# Editing an antibody against a DUF1971 protein

The target was a DUF1971 domain-containing protein from Alphaproteobacteria, and the binder was an antibody Fv.

Target: MAATLPEPVKKYAESPIFTEQTVPKKLTREHDTKPGVWGRLIVLKGELDFVIPGLPAITDRIDIHAPAIIEPTVLHYLVLDGPVTFKIEFLK

Starting design: VH: EVKLQESGGGLVQPGGSLKLSCATSGFDFSEYNMYWVRQTPEKRLEWVAYINWNGEDTYYPDTVKGRFTISRDNAKNTLYLQMSRLKSEDTAMYYCARFRRTRGDNYWGQGTTVTVSS VL: DIVLTQSPSSLSASLGDTITITCHASQNVYDIVSWYQQKPGNIPKLLIYKASDLKTGVPSRFSGSGSGTGFTLTISSLQPEDIATYYCQQTFEIPITFGGGTKLEIK

Predicted structure:
Amino acid sequence: MAATLPEPVKKYAESPIFTEQTVPKKLTREHDTKPGVWGRLIVLKGELDFVIPGLPAITDRIDIHAPAIIEPTVLHYLVLDGPVTFKIEFLK
Amino acid sequence: EVKLQESGGGLVQPGGSLKLSCATSGFDFSEYNMYWVRQTPEKRLEWVAYINWNGEDTYYPDTVKGRFTISRDNAKNTLYLQMSRLKSEDTAMYYCARFRRTRGDNYWGQGTTVTVSS
Amino acid sequence: DIVLTQSPSSLSASLGDTITITCHASQNVYDIVSWYQQKPGNIPKLLIYKASDLKTGVPSRFSGSGSGTGFTLTISSLQPEDIATYYCQQTFEIPITFGGGTKLEIK
Repeated sequence: MAATLPEPVKKYAESPIFTEQTVPKKLTREHDTKPGVWGRLIVLKGELDFVIPGLPAITDRIDIHAPAIIEPTVLHYLVLDGPVTFKIEFLK
Repeated sequence: EVKLQESGGGLVQPGGSLKLSCATSGFDFSEYNMYWVRQTPEKRLEWVAYINWNGEDTYYPDTVKGRFTISRDNAKNTLYLQMSRLKSEDTAMYYCARFRRTRGDNYWGQGTTVTVSS
Repeated sequence: DIVLTQSPSSLSASLGDTITITCHASQNVYDIVSWYQQKPGNIPKLLIYKASDLKTGVPSRFSGSGSGTGFTLTISSLQPEDIATYYCQQTFEIPITFGGGTKLEIK
């Protein structure tokens, strides 16, 4: 079940461009954004999995065709199993 | 169809060397991280080497570090394991493998047997 | 390194039984655990990935559960073809590791 951005949010920041070799460990372990802060994970090359933990966990494959939308306060983590280049935009 | 085919196993004396090969087909080898895993005569499964898709990152458990070297030739779609200073404990069936964490497309070759015996 | 401790190491059960095999990880591996079946003379066959997702073609009497550090493989309605050794595997981080195996026999 993919989240969508609410119409009024606007980008205010973005991460560096990461690869599977440079991604911070924090992103591959459970973490979230602050209340009111949305994320938009944009894959520039390759693919990764976006995981929302649970029983069952929700796993979405993210590639260049569509971003992952990160809802405020929702725990998630990334799985990188091959070449990938991506960034995260932050919106509020 | 994903195919992994190991070769190069055999009987070798302690202290000897052997180079294993794994020919791959049916997928874009250059995009996949690859593994060597061995199964001992006691049926324990032990990881012995990892190499990432472009060959820049390799990792080994302490039991083989310094003695085994994983490598790949992406132009030939082939994975290698150079084994040196072999010990009787290295006797096992050696598999090359492609593992993905969340997608259910893990593949193993048929294996090649290495026997280290005087 | 993440150690997987698998229990029991061997198990004898009757046809039609339901059995469980457990796998304990020394650190949080989330749900990135797979289960394999290996019949004598064969290579390992993937049964379950992502702790609970059934591989296509695997009978539904196999199921997996767990997250974090505790995982269970359940086989219901035990059949003669289920004689095998079963292994858990974590691929959450390198080095990947395997459980010690559970040899299942049917009496």

Numbering runs sequentially along each chain, not by an antibody scheme. Binder residues are labelled heavy or light; all others belong to the target.

The site was mostly strands and loops. Heavy CDR3 lay over its middle, where the acidic Glu47, Asp49 and Asp81 sat near basic Arg61 and hydrophobic Val79. Heavy CDR2 covered one flank (Glu20, Gln21, Gly82, Pro83), while the light chain met Arg29, Glu30, Thr59 and Tyr77.

All structures and binding changes here were computed predictions, not laboratory measurements. Each mutant was built from and compared with the parent, the best design up to that point.

## 1. Heavy Asn33Lys and Asn54Arg, light Tyr30Asn

These edits made the modelled interaction much weaker, and the parent stayed. The heavy asparagines, in CDR1 and CDR2, had only grazed the target, whereas light Tyr30 in CDR1 had lain against Glu30 and Tyr77 and hydrogen-bonded to the Glu30 backbone. Losing that ring may have mattered, but the mutant could not be placed reliably.

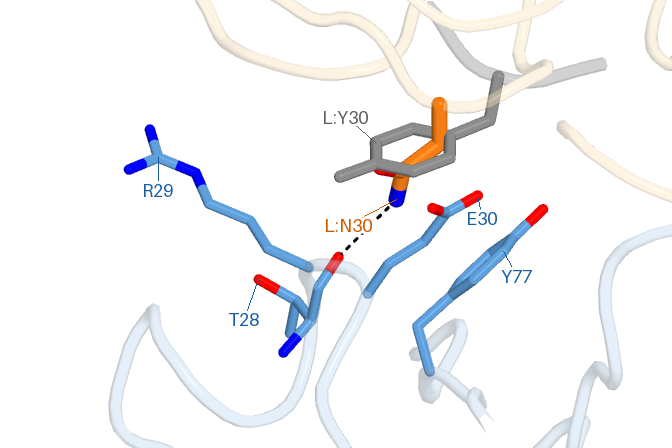
Light Tyr30Asn near Glu30 and Tyr77, with the old side chain gray, the new one orange and target residues blue. Throughout, dashed lines are the polar contacts of just the one model drawn; some don't hold up in repeat predictions, and the text doesn't count them.

## 2. Heavy Glu31Thr and Thr102Val

The modelled interaction got stronger with this pair, and the mutant became the parent. In CDR3, heavy Thr102 had hydrogen-bonded to Asp49 and touched Val79. Valine, with a methyl in place of the hydroxyl, gave up the bond but packed against Asp49, Thr59 and Val79. In CDR1, heavy Thr31 settled onto Pro83, which glutamate had only brushed. Better packing at either position could explain the gain.

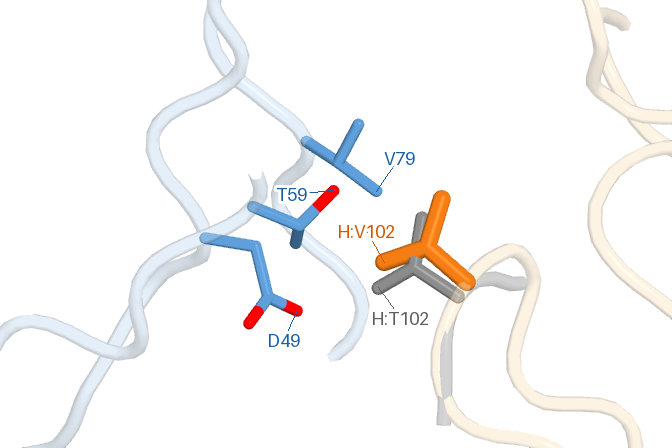
Heavy Thr102Val beside Asp49, Thr59 and Val79.

## 3. Heavy Arg103Leu

This single CDR3 edit weakened the modelled interaction sharply and was dropped. The arginine had formed a salt bridge with Asp49 and rested against Arg61 despite their like charges. Leucine gave no dependable binding arrangement, plausibly because a nonpolar side chain cannot pair with either charge.

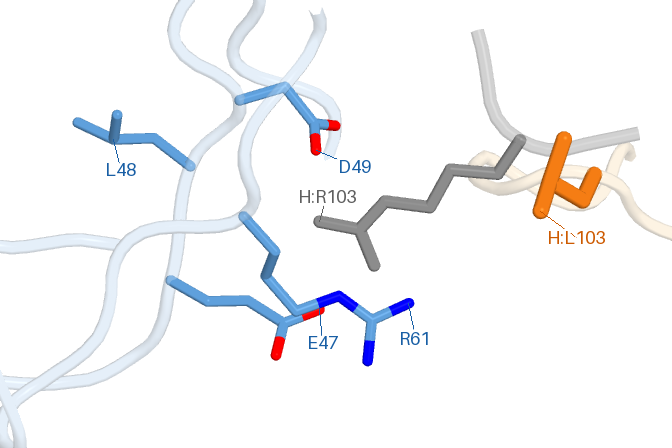
Heavy Arg103Leu, overlaid on the parent's pose, near Glu47, Asp49 and Arg61.

## 4. Heavy Phe99Leu and Arg101Lys, light Thr91Leu

Together these CDR3 edits strengthened the modelled interaction, and all were carried forward. Heavy Lys101 kept arginine's packing against Val79 and Asp81 and its backbone hydrogen bond to Asp81, but lost the Asp81 salt bridge and a bond to the Leu80 backbone. Heavy Leu99 now just reached Asp81, while light 91 remained without lasting contact.

Elsewhere, light Asp31 gained a hydrogen bond to Tyr77, and light Lys50 replaced heavy Val102 against Thr59. These mixed changes do not clearly explain the gain.

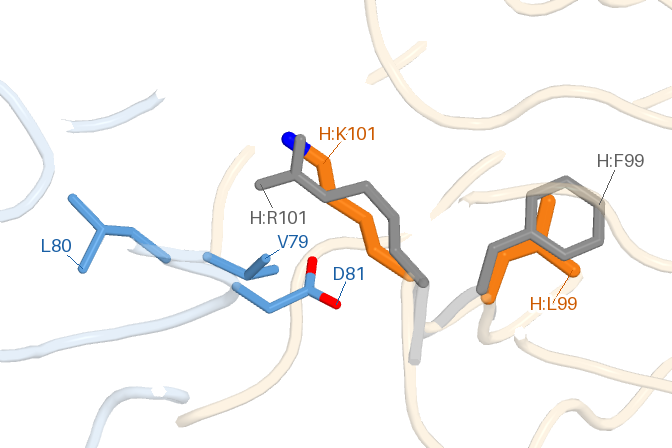
Heavy Arg101Lys and Phe99Leu with Val79, Leu80 and Asp81.

## 5. Light Ile32Val and Phe92Tyr

A much weaker modelled interaction ruled this mutant out. Light Phe92, in CDR3, had leaned on Arg29; tyrosine instead hydrogen-bonded to the Thr28 backbone, and the salt bridge from light Glu93 to Arg29 disappeared. Light 32, in CDR1, made only glancing contact in either form. Releasing Arg29 was the likely cost.

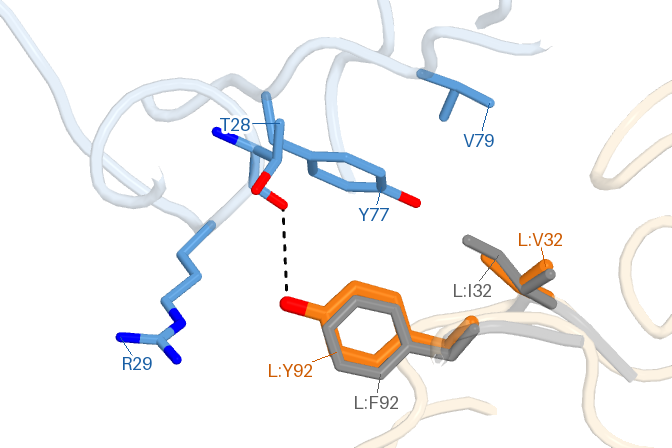
Light Phe92Tyr and Ile32Val with Thr28, Arg29, Tyr77 and Val79.

## 6. Heavy Lys101Arg and Val102Ala

Here the modelled interaction became far weaker, so neither edit was kept. Arginine regained its bond to the Leu80 backbone. Alanine still touched Val79 and added a backbone hydrogen bond to Asp81, but no longer reached Asp49.

Further away, heavy Trp53 lost its packing with Gly82, as did light Lys50 with Thr59, and Gln21 traded a hydrogen bond from heavy Asp57 for one from heavy Asn54. The lost packing may have outweighed the added bonds.

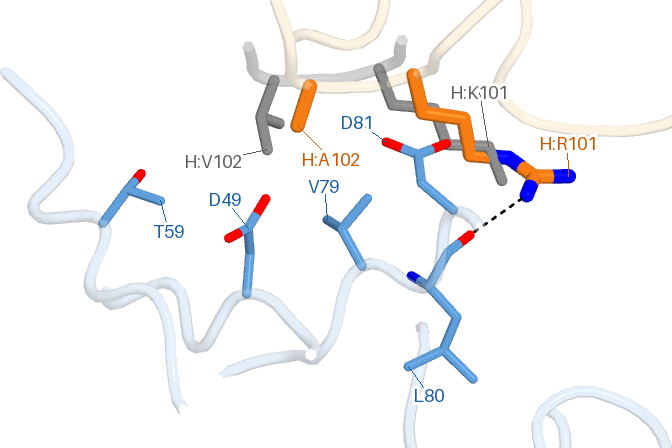
Heavy Lys101Arg and Val102Ala with Asp49, Val79, Leu80 and Asp81.

## 7. Heavy Lys101Asn, light Lys50Arg and Ser52Thr

This combination was discarded for a far weaker modelled interaction. Heavy Lys101 had stretched across Val79 and Asp81, which the shorter asparagine may not manage. In light CDR2, Lys50 had both packed against and hydrogen-bonded to Thr59, while light Ser52 had skimmed Pro56. No trustworthy complex emerged to show new contacts.

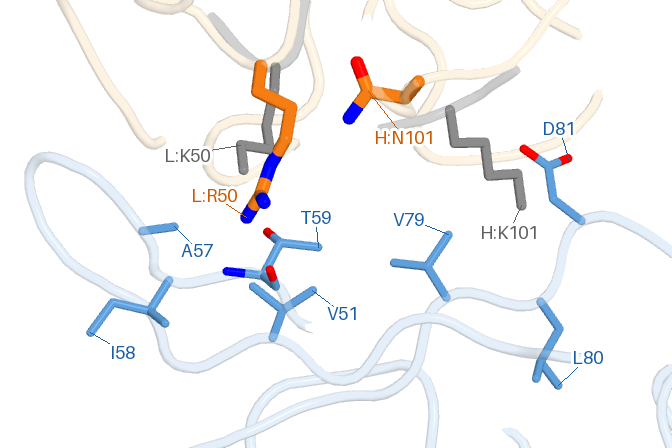
Heavy Lys101Asn and light Lys50Arg, overlaid on the parent's pose, near Thr59, Val79 and Asp81.

## 8. Heavy Arg100Pro and Arg103Pro

The two prolines greatly weakened the modelled interaction and were not retained. Heavy Arg100 had formed salt bridges with Glu47 and Asp81, and heavy Arg103 with Glu47 and Asp49. Proline is uncharged and restricts the backbone, so both charge pairing and CDR3 shape may have suffered, although the mutant's placement was uncertain.

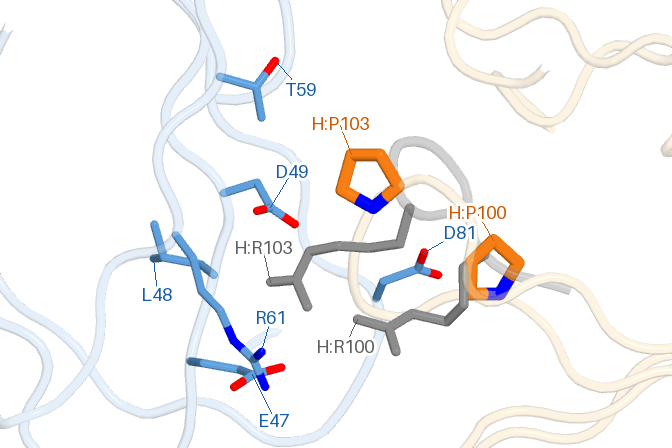
Heavy Arg100Pro and Arg103Pro, overlaid on the parent's pose, near Glu47, Asp49 and Asp81.

## 9. Heavy Asn33Asp and Lys101Ile

The modelled interaction was much weaker, leaving the parent unchanged. Heavy Asn33 had sat at the edge of Asp81, where an added acid could be repelled, and branched isoleucine may fit over Val79 and Asp81 less well than flexible lysine. Without a credible structure, both explanations remain guesses.

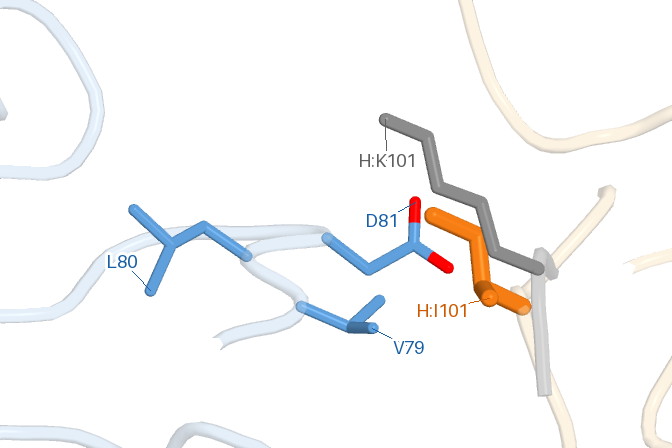
Heavy Lys101Ile, overlaid on the parent's pose, near Val79, Leu80 and Asp81.

## 10. Heavy Arg100Lys and Arg103Glu

These edits gave a weaker modelled interaction and were set aside. Heavy Lys100 stayed against Asp81 and bonded to its backbone but lost both of arginine's salt bridges. Heavy Glu103 put a negative charge beside Glu47 and Asp49, yet formed a salt bridge with Arg61. That compensation may be why the setback was smaller than with leucine or the prolines.

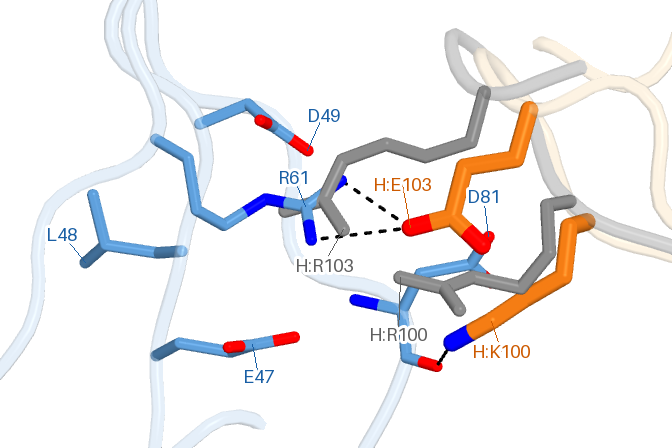
Heavy Arg100Lys and Arg103Glu with Glu47, Asp49, Arg61 and Asp81.

## 11. Light Tyr30Trp and Phe92Asp

Changing both aromatics left the modelled interaction far weaker, and the parent stood. Tryptophan still met Glu30 and Tyr77 but lacked tyrosine's Arg29 contact and its bond to the Glu30 backbone. Aspartate made no lasting contact where phenylalanine had covered Arg29, suggesting that opposite charge alone could not replace a ring.

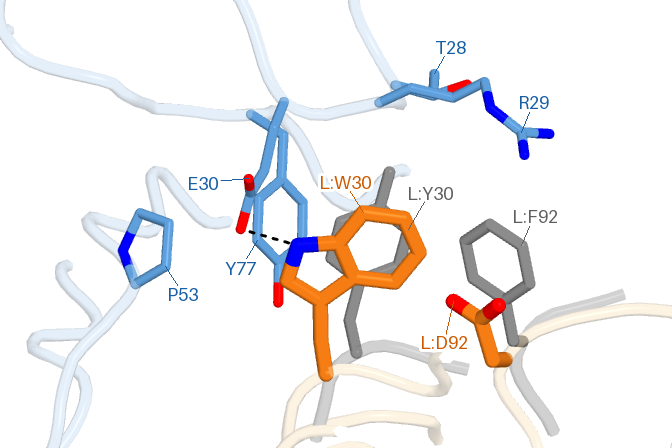
Light Tyr30Trp and Phe92Asp with Arg29, Glu30 and Tyr77.

## 12. Heavy Lys101Asn, light Tyr30Val

The modelled interaction weakened greatly, and both edits were dropped. Lysine had covered Val79 and Asp81, and tyrosine Arg29, Glu30 and Tyr77. Shortening both probably thinned two patches at once, though the resulting pose was too uncertain to read.

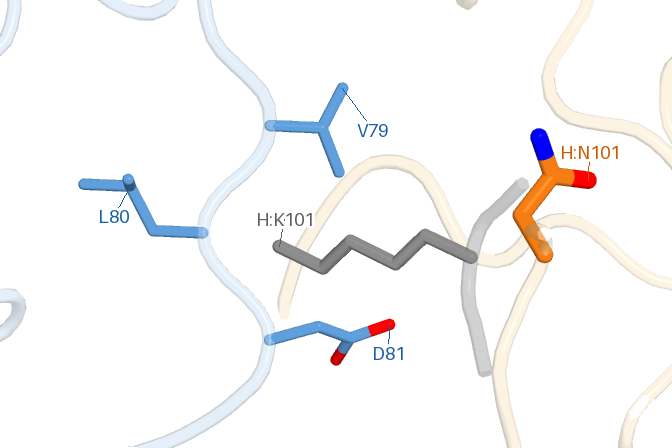
Heavy Lys101Asn, overlaid on the parent's pose, near Val79, Leu80 and Asp81.

## 13. Heavy Asp57Tyr and Lys101His

With a much weaker modelled interaction, this mutant was passed over. Heavy Asp57, in CDR2, had hydrogen-bonded to Gln21. A ring might fit poorly there or in lysine's place over Val79 and Asp81, but no reliable complex was available to check.

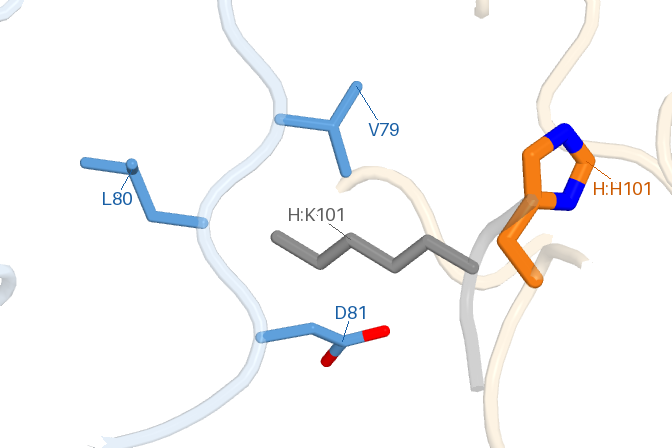
Heavy Lys101His, overlaid on the parent's pose, near Val79, Leu80 and Asp81.

## 14. Light Asp31Ala

This CDR1 edit alone made the modelled interaction stronger, giving a new parent. Aspartate's hydrogen bond to Tyr77 was lost, and alanine only brushed Ala57 and Tyr77. However, light Lys50 gained a hydrogen bond to the Ala57 backbone. Removing the acid may have freed that lysine, or avoided the cost of stripping water from a charged group.

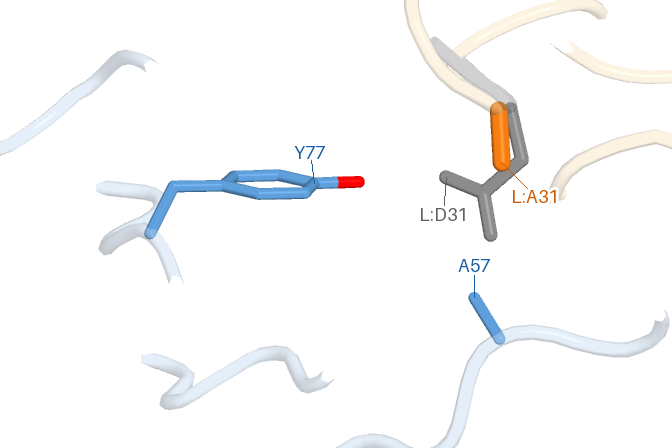
Light Asp31Ala beside Ala57 and Tyr77.

## 15. Light Ile32Val and Phe92Gln

The modelled interaction got weaker, so the parent was retained. Light Val32 lost isoleucine's faint contacts with Tyr77 and Val79. Light Gln92 left Arg29 and merely grazed Thr28, and the light Glu93 salt bridge broke again. As in mutant 5, a looser hold on Arg29 was the probable cause.

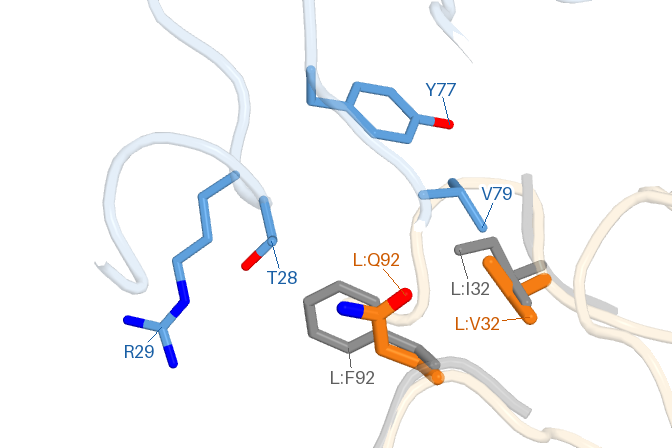
Light Phe92Gln and Ile32Val with Thr28, Arg29, Tyr77 and Val79.

## What the predictions favored

Mutant 14 was the best design, with a far stronger modelled interaction than the start and a confidently predicted interface. It carried heavy Glu31Thr, Phe99Leu, Arg101Lys and Thr102Val, plus light Asp31Ala and Thr91Leu.

Final design: VH: EVKLQESGGGLVQPGGSLKLSCATSGFDFSTYNMYWVRQTPEKRLEWVAYINWNGEDTYYPDTVKGRFTISRDNAKNTLYLQMSRLKSEDTAMYYCARLRKVRGDNYWGQGTTVTVSS VL: DIVLTQSPSSLSASLGDTITITCHASQNVYAIVSWYQQKPGNIPKLLIYKASDLKTGVPSRFSGSGSGTGFTLTISSLQPEDIATYYCQQLFEIPITFGGGTKLEIK

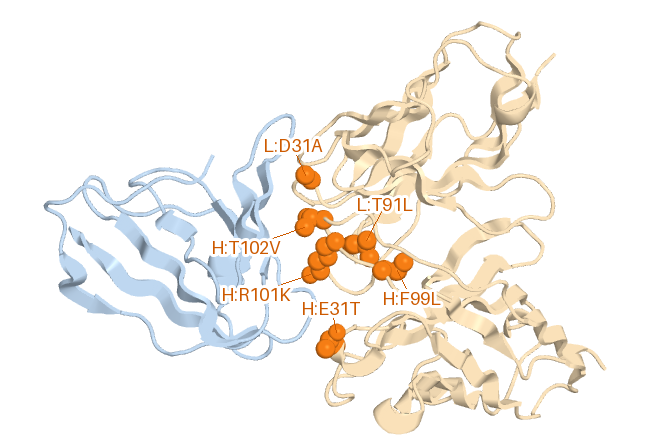
The final complex, with the target pale blue, the binder pale orange and side chains changed from the start as orange spheres.

In the middle of the site, the predictions favored a basic heavy CDR3: arginines at 100 and 103 to pair with Asp81, Glu47 and Asp49, a long, flexible lysine at 101 over Val79 and Asp81, and a compact, hydrophobic valine at 102. On the flank, heavy Thr31 met Pro83, while heavy Trp53, Glu56 and Asp57 hydrogen-bonded to Glu20 or Gln21, although heavy 53 and 56 were never varied.

For the light chain, they favored tyrosine at 30 against Glu30 and Tyr77, phenylalanine at 92 and glutamate at 93 holding Arg29, lysine at 50 against Ala57 and Thr59, and a small, neutral residue at 31.

Only heavy Arg103Leu and light Asp31Ala were tested alone, so the other preferences are less certain. Within that limit, the predictions argued against removing positive charge from heavy CDR3, putting prolines in it, or replacing the light-chain aromatics around Arg29, even with similar rings.